The target was the UPF0235 protein HRJ53_23545.

Target sequence: MLEIQERNGAVLFPVRVQPRASKDEVAGEMGGALKVRLQAPALEGRANEALIEFLAQLLKTPKSAVRILSGDRSRTKRIEIRGVTGQQIRALLAVEA

Starting minibinder sequence: MTLEEIEKANQRYDYLYDILKKGGYSPSSPEAKEIVKQLRYIRKRFAEEYLEYNKYLEYYENQ

Folding the sequences together gives this model.
């Protein structure tokens, strides 16, 4: 089950990144984290920037609303996004019925 | 390994990594060696989490 916290107008949740994928996409849930595939390599800064852009685009928020709180150098990152709800994050796991 | 354990490790790892990167330490210094030792310990416990980020530390680890 995706582990989501809401506080102070923001949503906090873990993301697990798979770099060097064929496309950027949400790939379900893994161990409580939102699994995200990114084309970008894992090199410091490149995958992180791609993740921020991808999430902002999906949630229709400015990139400045998306922050990596921890795990800059880890596949598992803690993400904060201001101006969205936990329900919006859970909706990213929705697939066609 | 729980998400809570991984998140605590990430916070510690990021903190130590940033100190090493910003501190301007000689690789032979006691400060750099202690930081590298702690980073290696964390990497060993959580190996799959940090695989892609090891190259920067090679400069310090070869001292």
């Amino acid at each position: 089950m995706l582990e989501i916290q809401e506080r102070n107008g923001a949503v906090l949740f873990p993301v697990r990144v798979q770099p060097r994928a064929s496309k950027d996409e949400v790939a379900g849930e893994m161990g409580g984290a939102l699994k995200v595939r990114l084309q970008a390599p894992a090199l410091e800064g490149r995958a992180n920037e791609a993740l921020i852009e991808f999430l902002a685009q999906l949630l229709k928020t400015p990139k400045s609303a998306v922050r990596i709180l921890s795990g800059d150098r880890s596949r598992t990152k803690r993400i904060e996004i201001r101006g969205v709800t936990g329900q919006q994050i859970r909706a990213l796991l929705a697939v066609e019925a | 390994m729980t998400l809570e354990e991984i998140e605590k490790a990430n916070q510690r790892y990021d903190y130590l990594y940033d100190i090493l990167k910003k501190g301007g330490y000689s690789p032979s210094s006691p400060e750099a060696k202690e930081i590298v030792k702690q980073l290696r310990y964390i990497r060993k416990r959580f190996a799959e989490e940090y695989l892609e980020y090891n190259k920067y530390l090679e400069y310090y680890e070869n001292q």

All structures and effects on binding described here were computed rather than measured, and reflect how a predictive model judged each interface.

## Candidate 1: Tyr17Glu/Tyr50Arg

Tyr17Glu/Tyr50Arg scored below the starting design, which remained the incumbent. The replacements exchanged aromatic rings for charged side chains in the binder's first helix and in a loop. Neither design could be placed reliably on the target, so no contacts explained the difference.

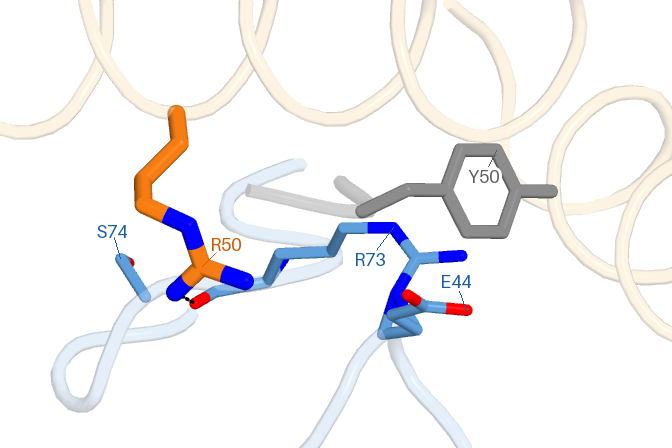
Tyr50Arg near target Glu44, Arg73 and Ser74, with the old binder laid onto the new pose, the old side chain in gray, the new one in orange and target residues in blue. Throughout, dashed lines are the polar contacts of just the one model drawn; the discussion ignores those that don't recur across predictions.

## Candidate 2: Asn54Asp

Asn54Asp was predicted to bind far better and became the incumbent. The binder now had a credible position on the target, with Asp54, a loop residue, just grazing target Arg73. A negative charge may have suited this arginine-rich surface, although so light a contact hardly explained so large a gain.

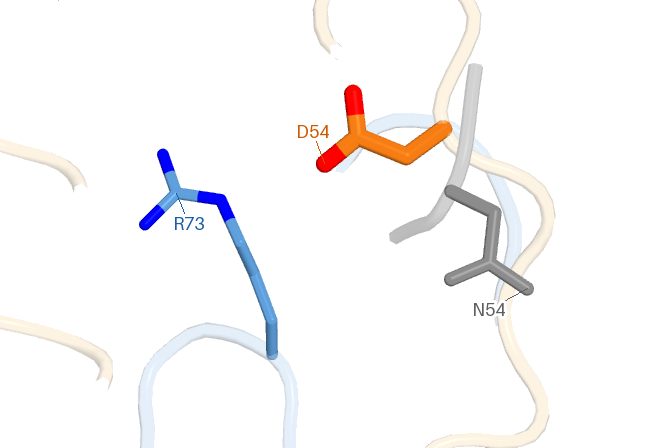
Asn54Asp and target Arg73, with the old binder laid onto the new pose.

## Candidate 3: Leu3Ile/Ile6Phe

Leu3Ile/Ile6Phe came out far behind in the prediction. In the incumbent's first helix, Leu3 rested against target Pro14 and Gly32, and Ile6 against target Thr76. The candidate had no dependable binding mode. Both positions stayed hydrophobic, which suggested a problem of shape, from the shifted branch, the bulky ring or both.

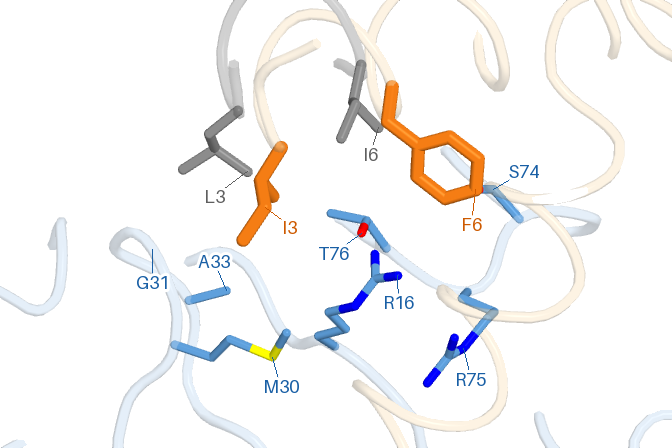
Leu3Ile/Ile6Phe laid onto the earlier pose, with target residues including Arg16, Gly31, Ala33 and Thr76.

## Candidate 4: Tyr17Gln/Glu49Thr

Predicted affinity was far lower with Tyr17Gln/Glu49Thr. Binder Tyr17 had lain against target Arg73. Glu49, in the binder's loop, had formed a salt bridge with target Arg16, hydrogen bonds to Ser74 and Thr76, and a backbone pairing with Arg75. The candidate's placement was uncertain. A short, neutral threonine could not supply the salt bridge, but losing the tyrosine ring may also have mattered.

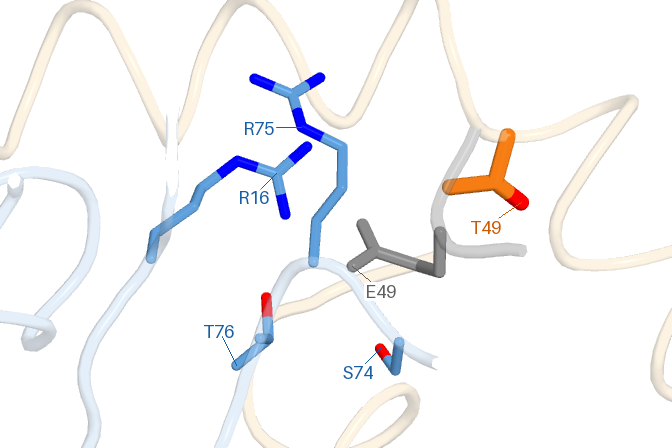
Glu49Thr laid onto the earlier pose, beside target Arg16, Ser74, Arg75 and Thr76.

## Candidate 5: Ile6Met

Ile6Met scored far below the incumbent. Isoleucine had packed against target Thr76, whereas with methionine the binder found no convincing position. This replacement alone sufficed to unsettle the model, suggesting that the site preferred a compact, branched side chain to a longer, flexible one.

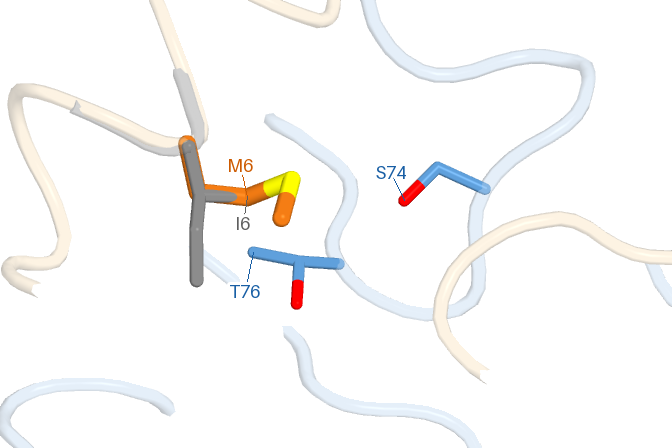
Ile6Met beside target Ser74 and Thr76.

## Candidate 6: Gln11Asn

Gln11Asn was predicted to bind worse. The replacement kept the amide at this first-helix position, and both residues only brushed target Ser70, leaving the loss unexplained by contacts. Asparagine's weaker tendency to form helices was one possible cause.

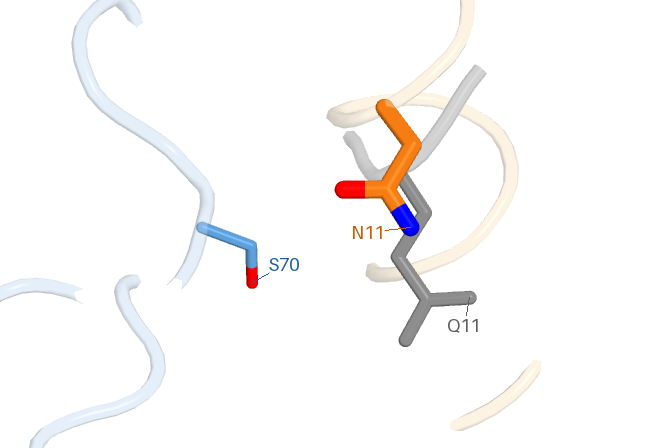
Gln11Asn beside target Ser70.

## Candidate 7: Glu7Asp/Tyr56Leu

Glu7Asp/Tyr56Leu came out far ahead in the prediction and was carried forward with Asn54Asp. In the first helix, Asp7 kept the glutamate's salt bridge to target Arg78 and added a hydrogen bond to target Ser70. Elsewhere, binder Leu3 gained packing against target Glu3, binder Asp14 a hydrogen bond to the backbone of target Asp72, and the backbone of binder Glu48 a hydrogen bond to target Arg16.

The shorter acid may have let the helix seat more closely. Position 56, in the third helix, made no persistent target contact with either residue, but its contribution could not be separated.

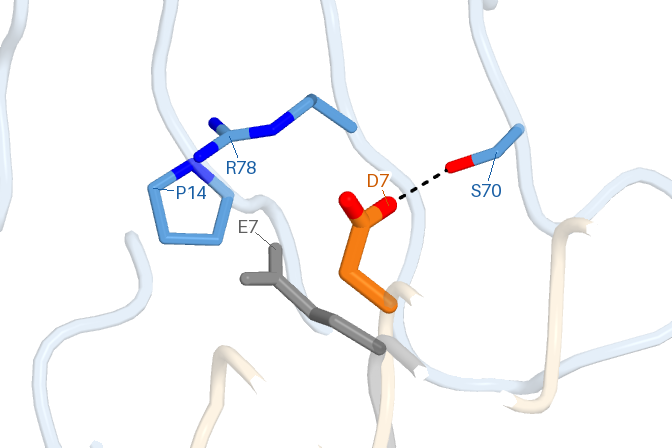
Glu7Asp with target Pro14, Ser70 and Arg78.

## Candidate 8: Ser26Ala/Leu51Glu

Ser26Ala/Leu51Glu scored below the new incumbent. Loop position 26 had no lasting target contact before or after. Binder Leu51 had leaned on target Arg75; Glu51 instead formed a salt bridge with it and touched target Ala42, while neighbouring binder Glu52 lost those same interactions. The new acid thus appeared to displace an existing partner, and an added backbone hydrogen bond from binder Glu48 to Arg75 did not rescue the pair.

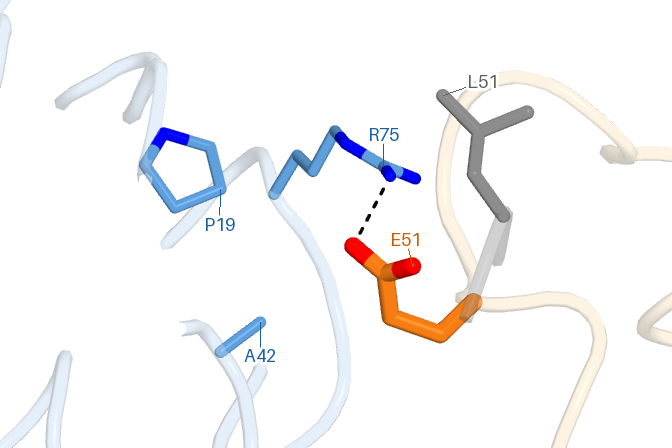
Leu51Glu with target Pro19, Ala42 and Arg75.

## Candidate 9: Gln11Ile

Predicted affinity was essentially unchanged by Gln11Ile, and the incumbent stayed. Isoleucine, like glutamine, only skimmed target Ser70. The amide therefore seemed dispensable at this peripheral position.

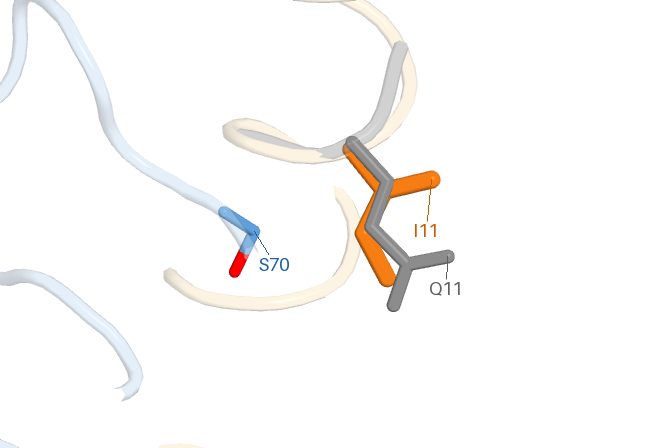
Gln11Ile beside target Ser70.

## Candidate 10: Glu49Gly/Leu51Phe

Glu49Gly/Leu51Phe was predicted to bind far worse, and the model no longer settled on a complex. Glycine removed the carboxylate that had engaged target Arg16 and Thr76, and probably loosened the backbone paired with target Arg75. Phenylalanine also enlarged the side chain that had rested on Arg75, so either replacement could have contributed.

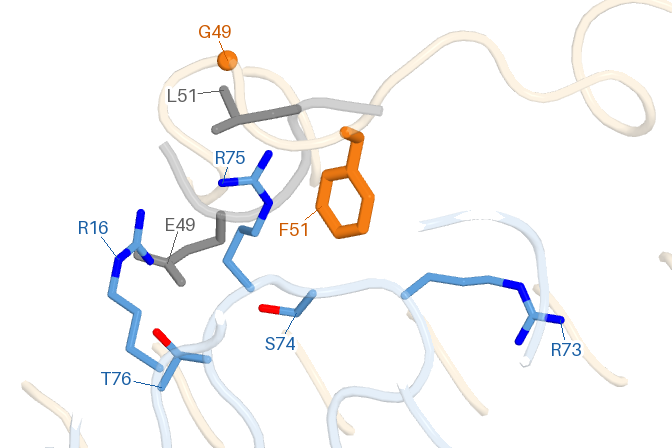
Glu49Gly/Leu51Phe laid onto the earlier pose, with target Arg16 and Arg73 through Thr76.

## Candidate 11: Glu49Asp/Glu52Ala

Glu49Asp/Glu52Ala scored far below the incumbent. Asp49 preserved the salt bridge to target Arg16, the backbone pairing with Arg75 and a hydrogen bond to Thr76. It lost the bond to Thr76's backbone, while its own backbone gained one to target Ser74. Ala52 gave up both the packing against target Ala42 and the salt bridge with Arg75. That loss was a plausible cause, though the shorter acid at 49 could not be excluded.

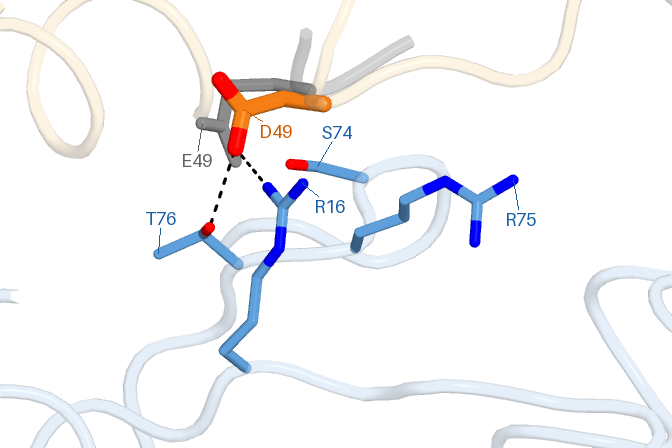
Glu49Asp with target Arg16, Ser74, Arg75 and Thr76.

## Candidate 12: Ile35Leu/Tyr53Gly

Ile35Leu/Tyr53Gly fell far behind in the prediction. Neither Ile35, in the second helix, nor Tyr53, in the loop, had engaged the target steadily, and of their replacements only Gly53 grazed it, at Leu43. Yet contacts shifted elsewhere: binder Glu52 lost its salt bridge to target Arg75, the binder's Glu48 backbone switched from target Arg16 to Arg75, and binder Leu3 moved from target Glu3 to Gly31. One or both original residues may have supported the binding conformation from within.

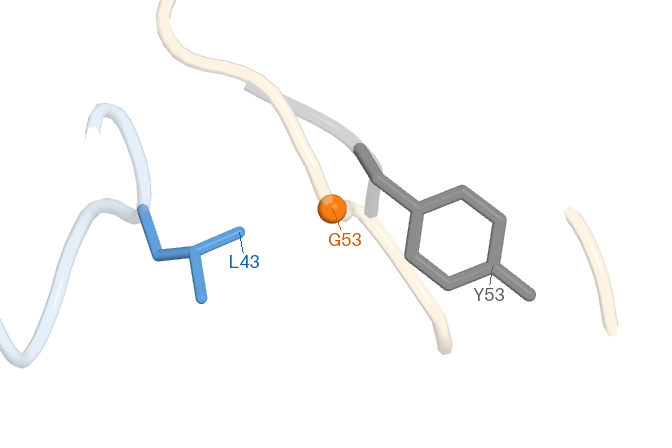
Tyr53Gly and target Leu43, with the old binder laid onto the new pose.

## Candidate 13: Asp18Lys/Tyr41Ala

Predicted affinity was higher with Asp18Lys/Tyr41Ala, which became the incumbent. These positions, in the first and second helices, had no sustained contact with the target in either design. The contacts did not explain the gain, which may have arisen within the binder's own fold.

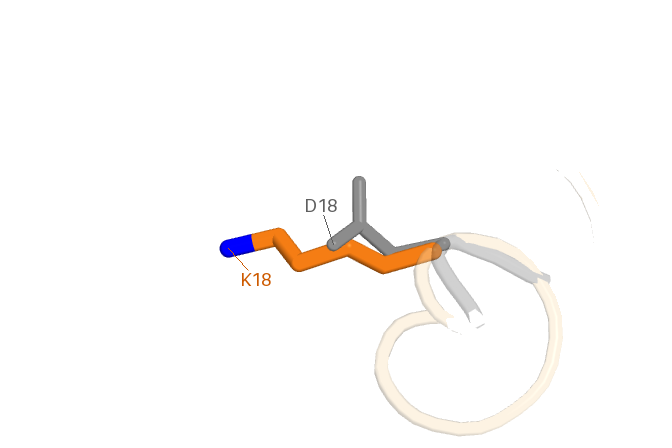
Asp18Lys, with no target residue near enough to be drawn.

## Candidate 14: Glu52Pro/Lys55Pro

Glu52Pro/Lys55Pro was predicted to bind far worse. Pro52 lost the glutamate's hold on target Ala42 and Arg75, and Pro55, in the third helix, lost the lysine's faint contact with target Glu44. Binder Leu51 also slid from Arg75 to Ala42. Proline restricts the backbone and lacks an amide hydrogen, so distortion may have compounded the missing salt bridge.

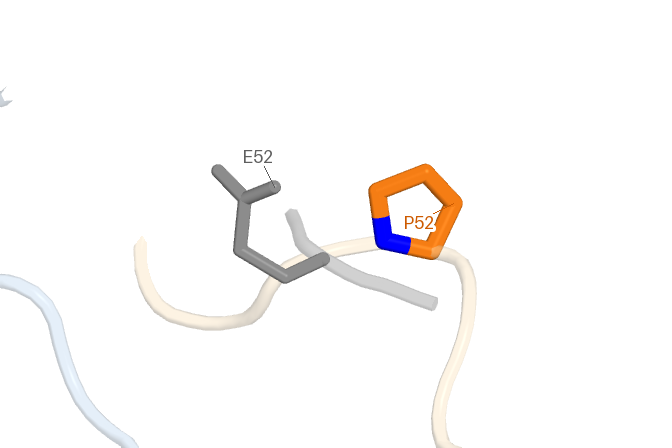
Glu52Pro, with the old binder laid onto the new pose and no target residue near enough to be drawn.

## Candidate 15: Asp14Glu

Asp14Glu scored far below the incumbent. Both acids hydrogen-bonded from the first helix to the backbone of target Gly71 and Asp72, despite the latter's like charge, but glutamate no longer packed against Asp72. Binder Asn10 also lost its packing on target Ser70, and binder Glu52 its salt bridge to target Arg75. The extra methylene apparently preserved the local hydrogen bonds at the expense of the wider fit.

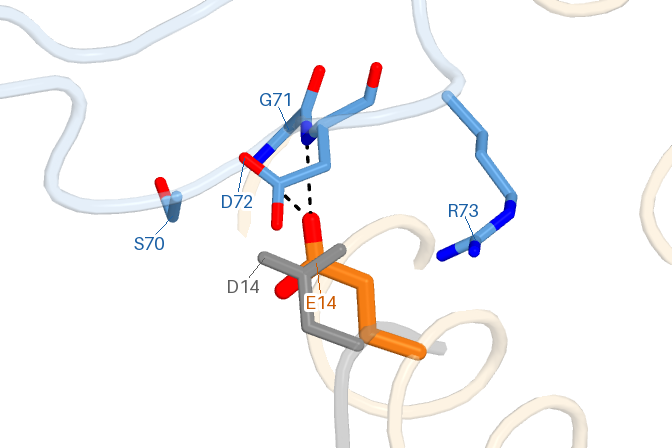
Asp14Glu with target Ser70, Gly71, Asp72 and Arg73.

## Candidate 16: Asp7Gln

Asp7Gln came out far behind in the prediction. Aspartate had bonded to target Ser70 and paired with Arg78, whereas the candidate lacked a reliable placement. Glutamine was both longer and neutral. Since the similarly sized glutamate had supported a defined complex in an earlier design, the lost charge was probably important.

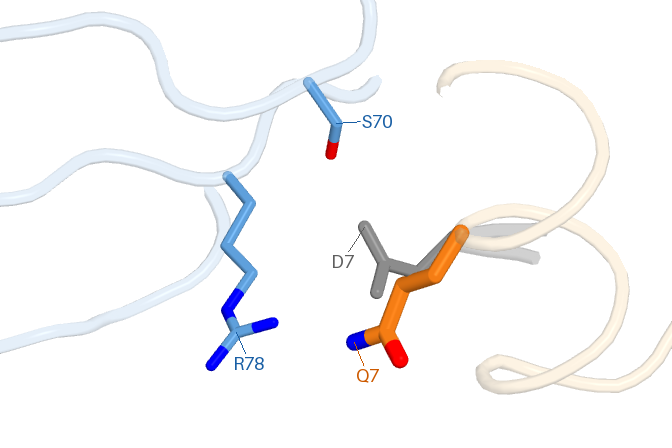
Asp7Gln laid onto the earlier pose, beside target Ser70 and Arg78.

## The best design and what the target favored

The best design was candidate 13, which carried Glu7Asp/Asp18Lys/Tyr41Ala/Asn54Asp/Tyr56Leu. It scored far above the start and had a confidently modelled interface.

Final sequence: MTLEEIDKANQRYDYLYKILKKGGYSPSSPEAKEIVKQLRAIRKRFAEEYLEYDKLLEYYENQ

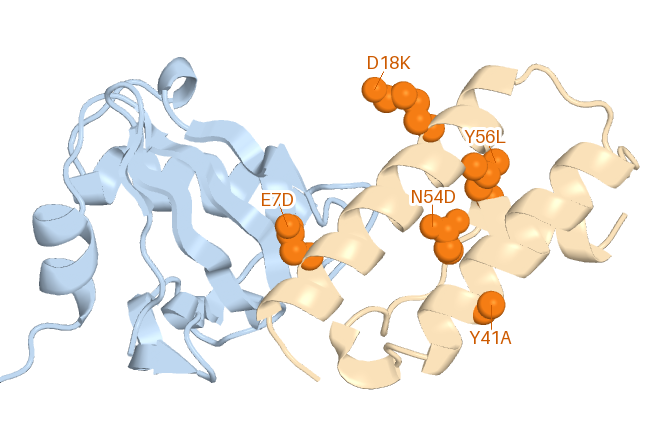
The whole final complex, with the target in pale blue, the binder in pale orange and side chains that differ from the start as orange spheres.

The predictions favored a binder that met the target's Ser70 to Arg78 stretch with a helix and an acidic loop. On the helix, they favored aliphatic Leu3 and branched Ile6 for packing, a short acid at 7 for target Ser70 and Arg78, and another at 14 for the backbone of target Gly71 and Asp72. Binder Asn10, never varied, hydrogen-bonded to target Ser74 and Thr76, while binder Tyr13, Tyr17 and Tyr50 lay against target Arg73. In the loop, the preferred set was Glu49 for target Arg16 and Ser74 through Thr76, Leu51 and Glu52 for target Arg75, and aspartate rather than asparagine at 54.

The predictions went against lengthening Asp14, neutralizing Asp7, and placing methionine at 6 or asparagine at 11, although 11 tolerated isoleucine. On the less direct evidence of paired replacements, they also discouraged removing the acids at 49 and 52, adding a competing acid at 51, and introducing glycine or proline into the binding loop.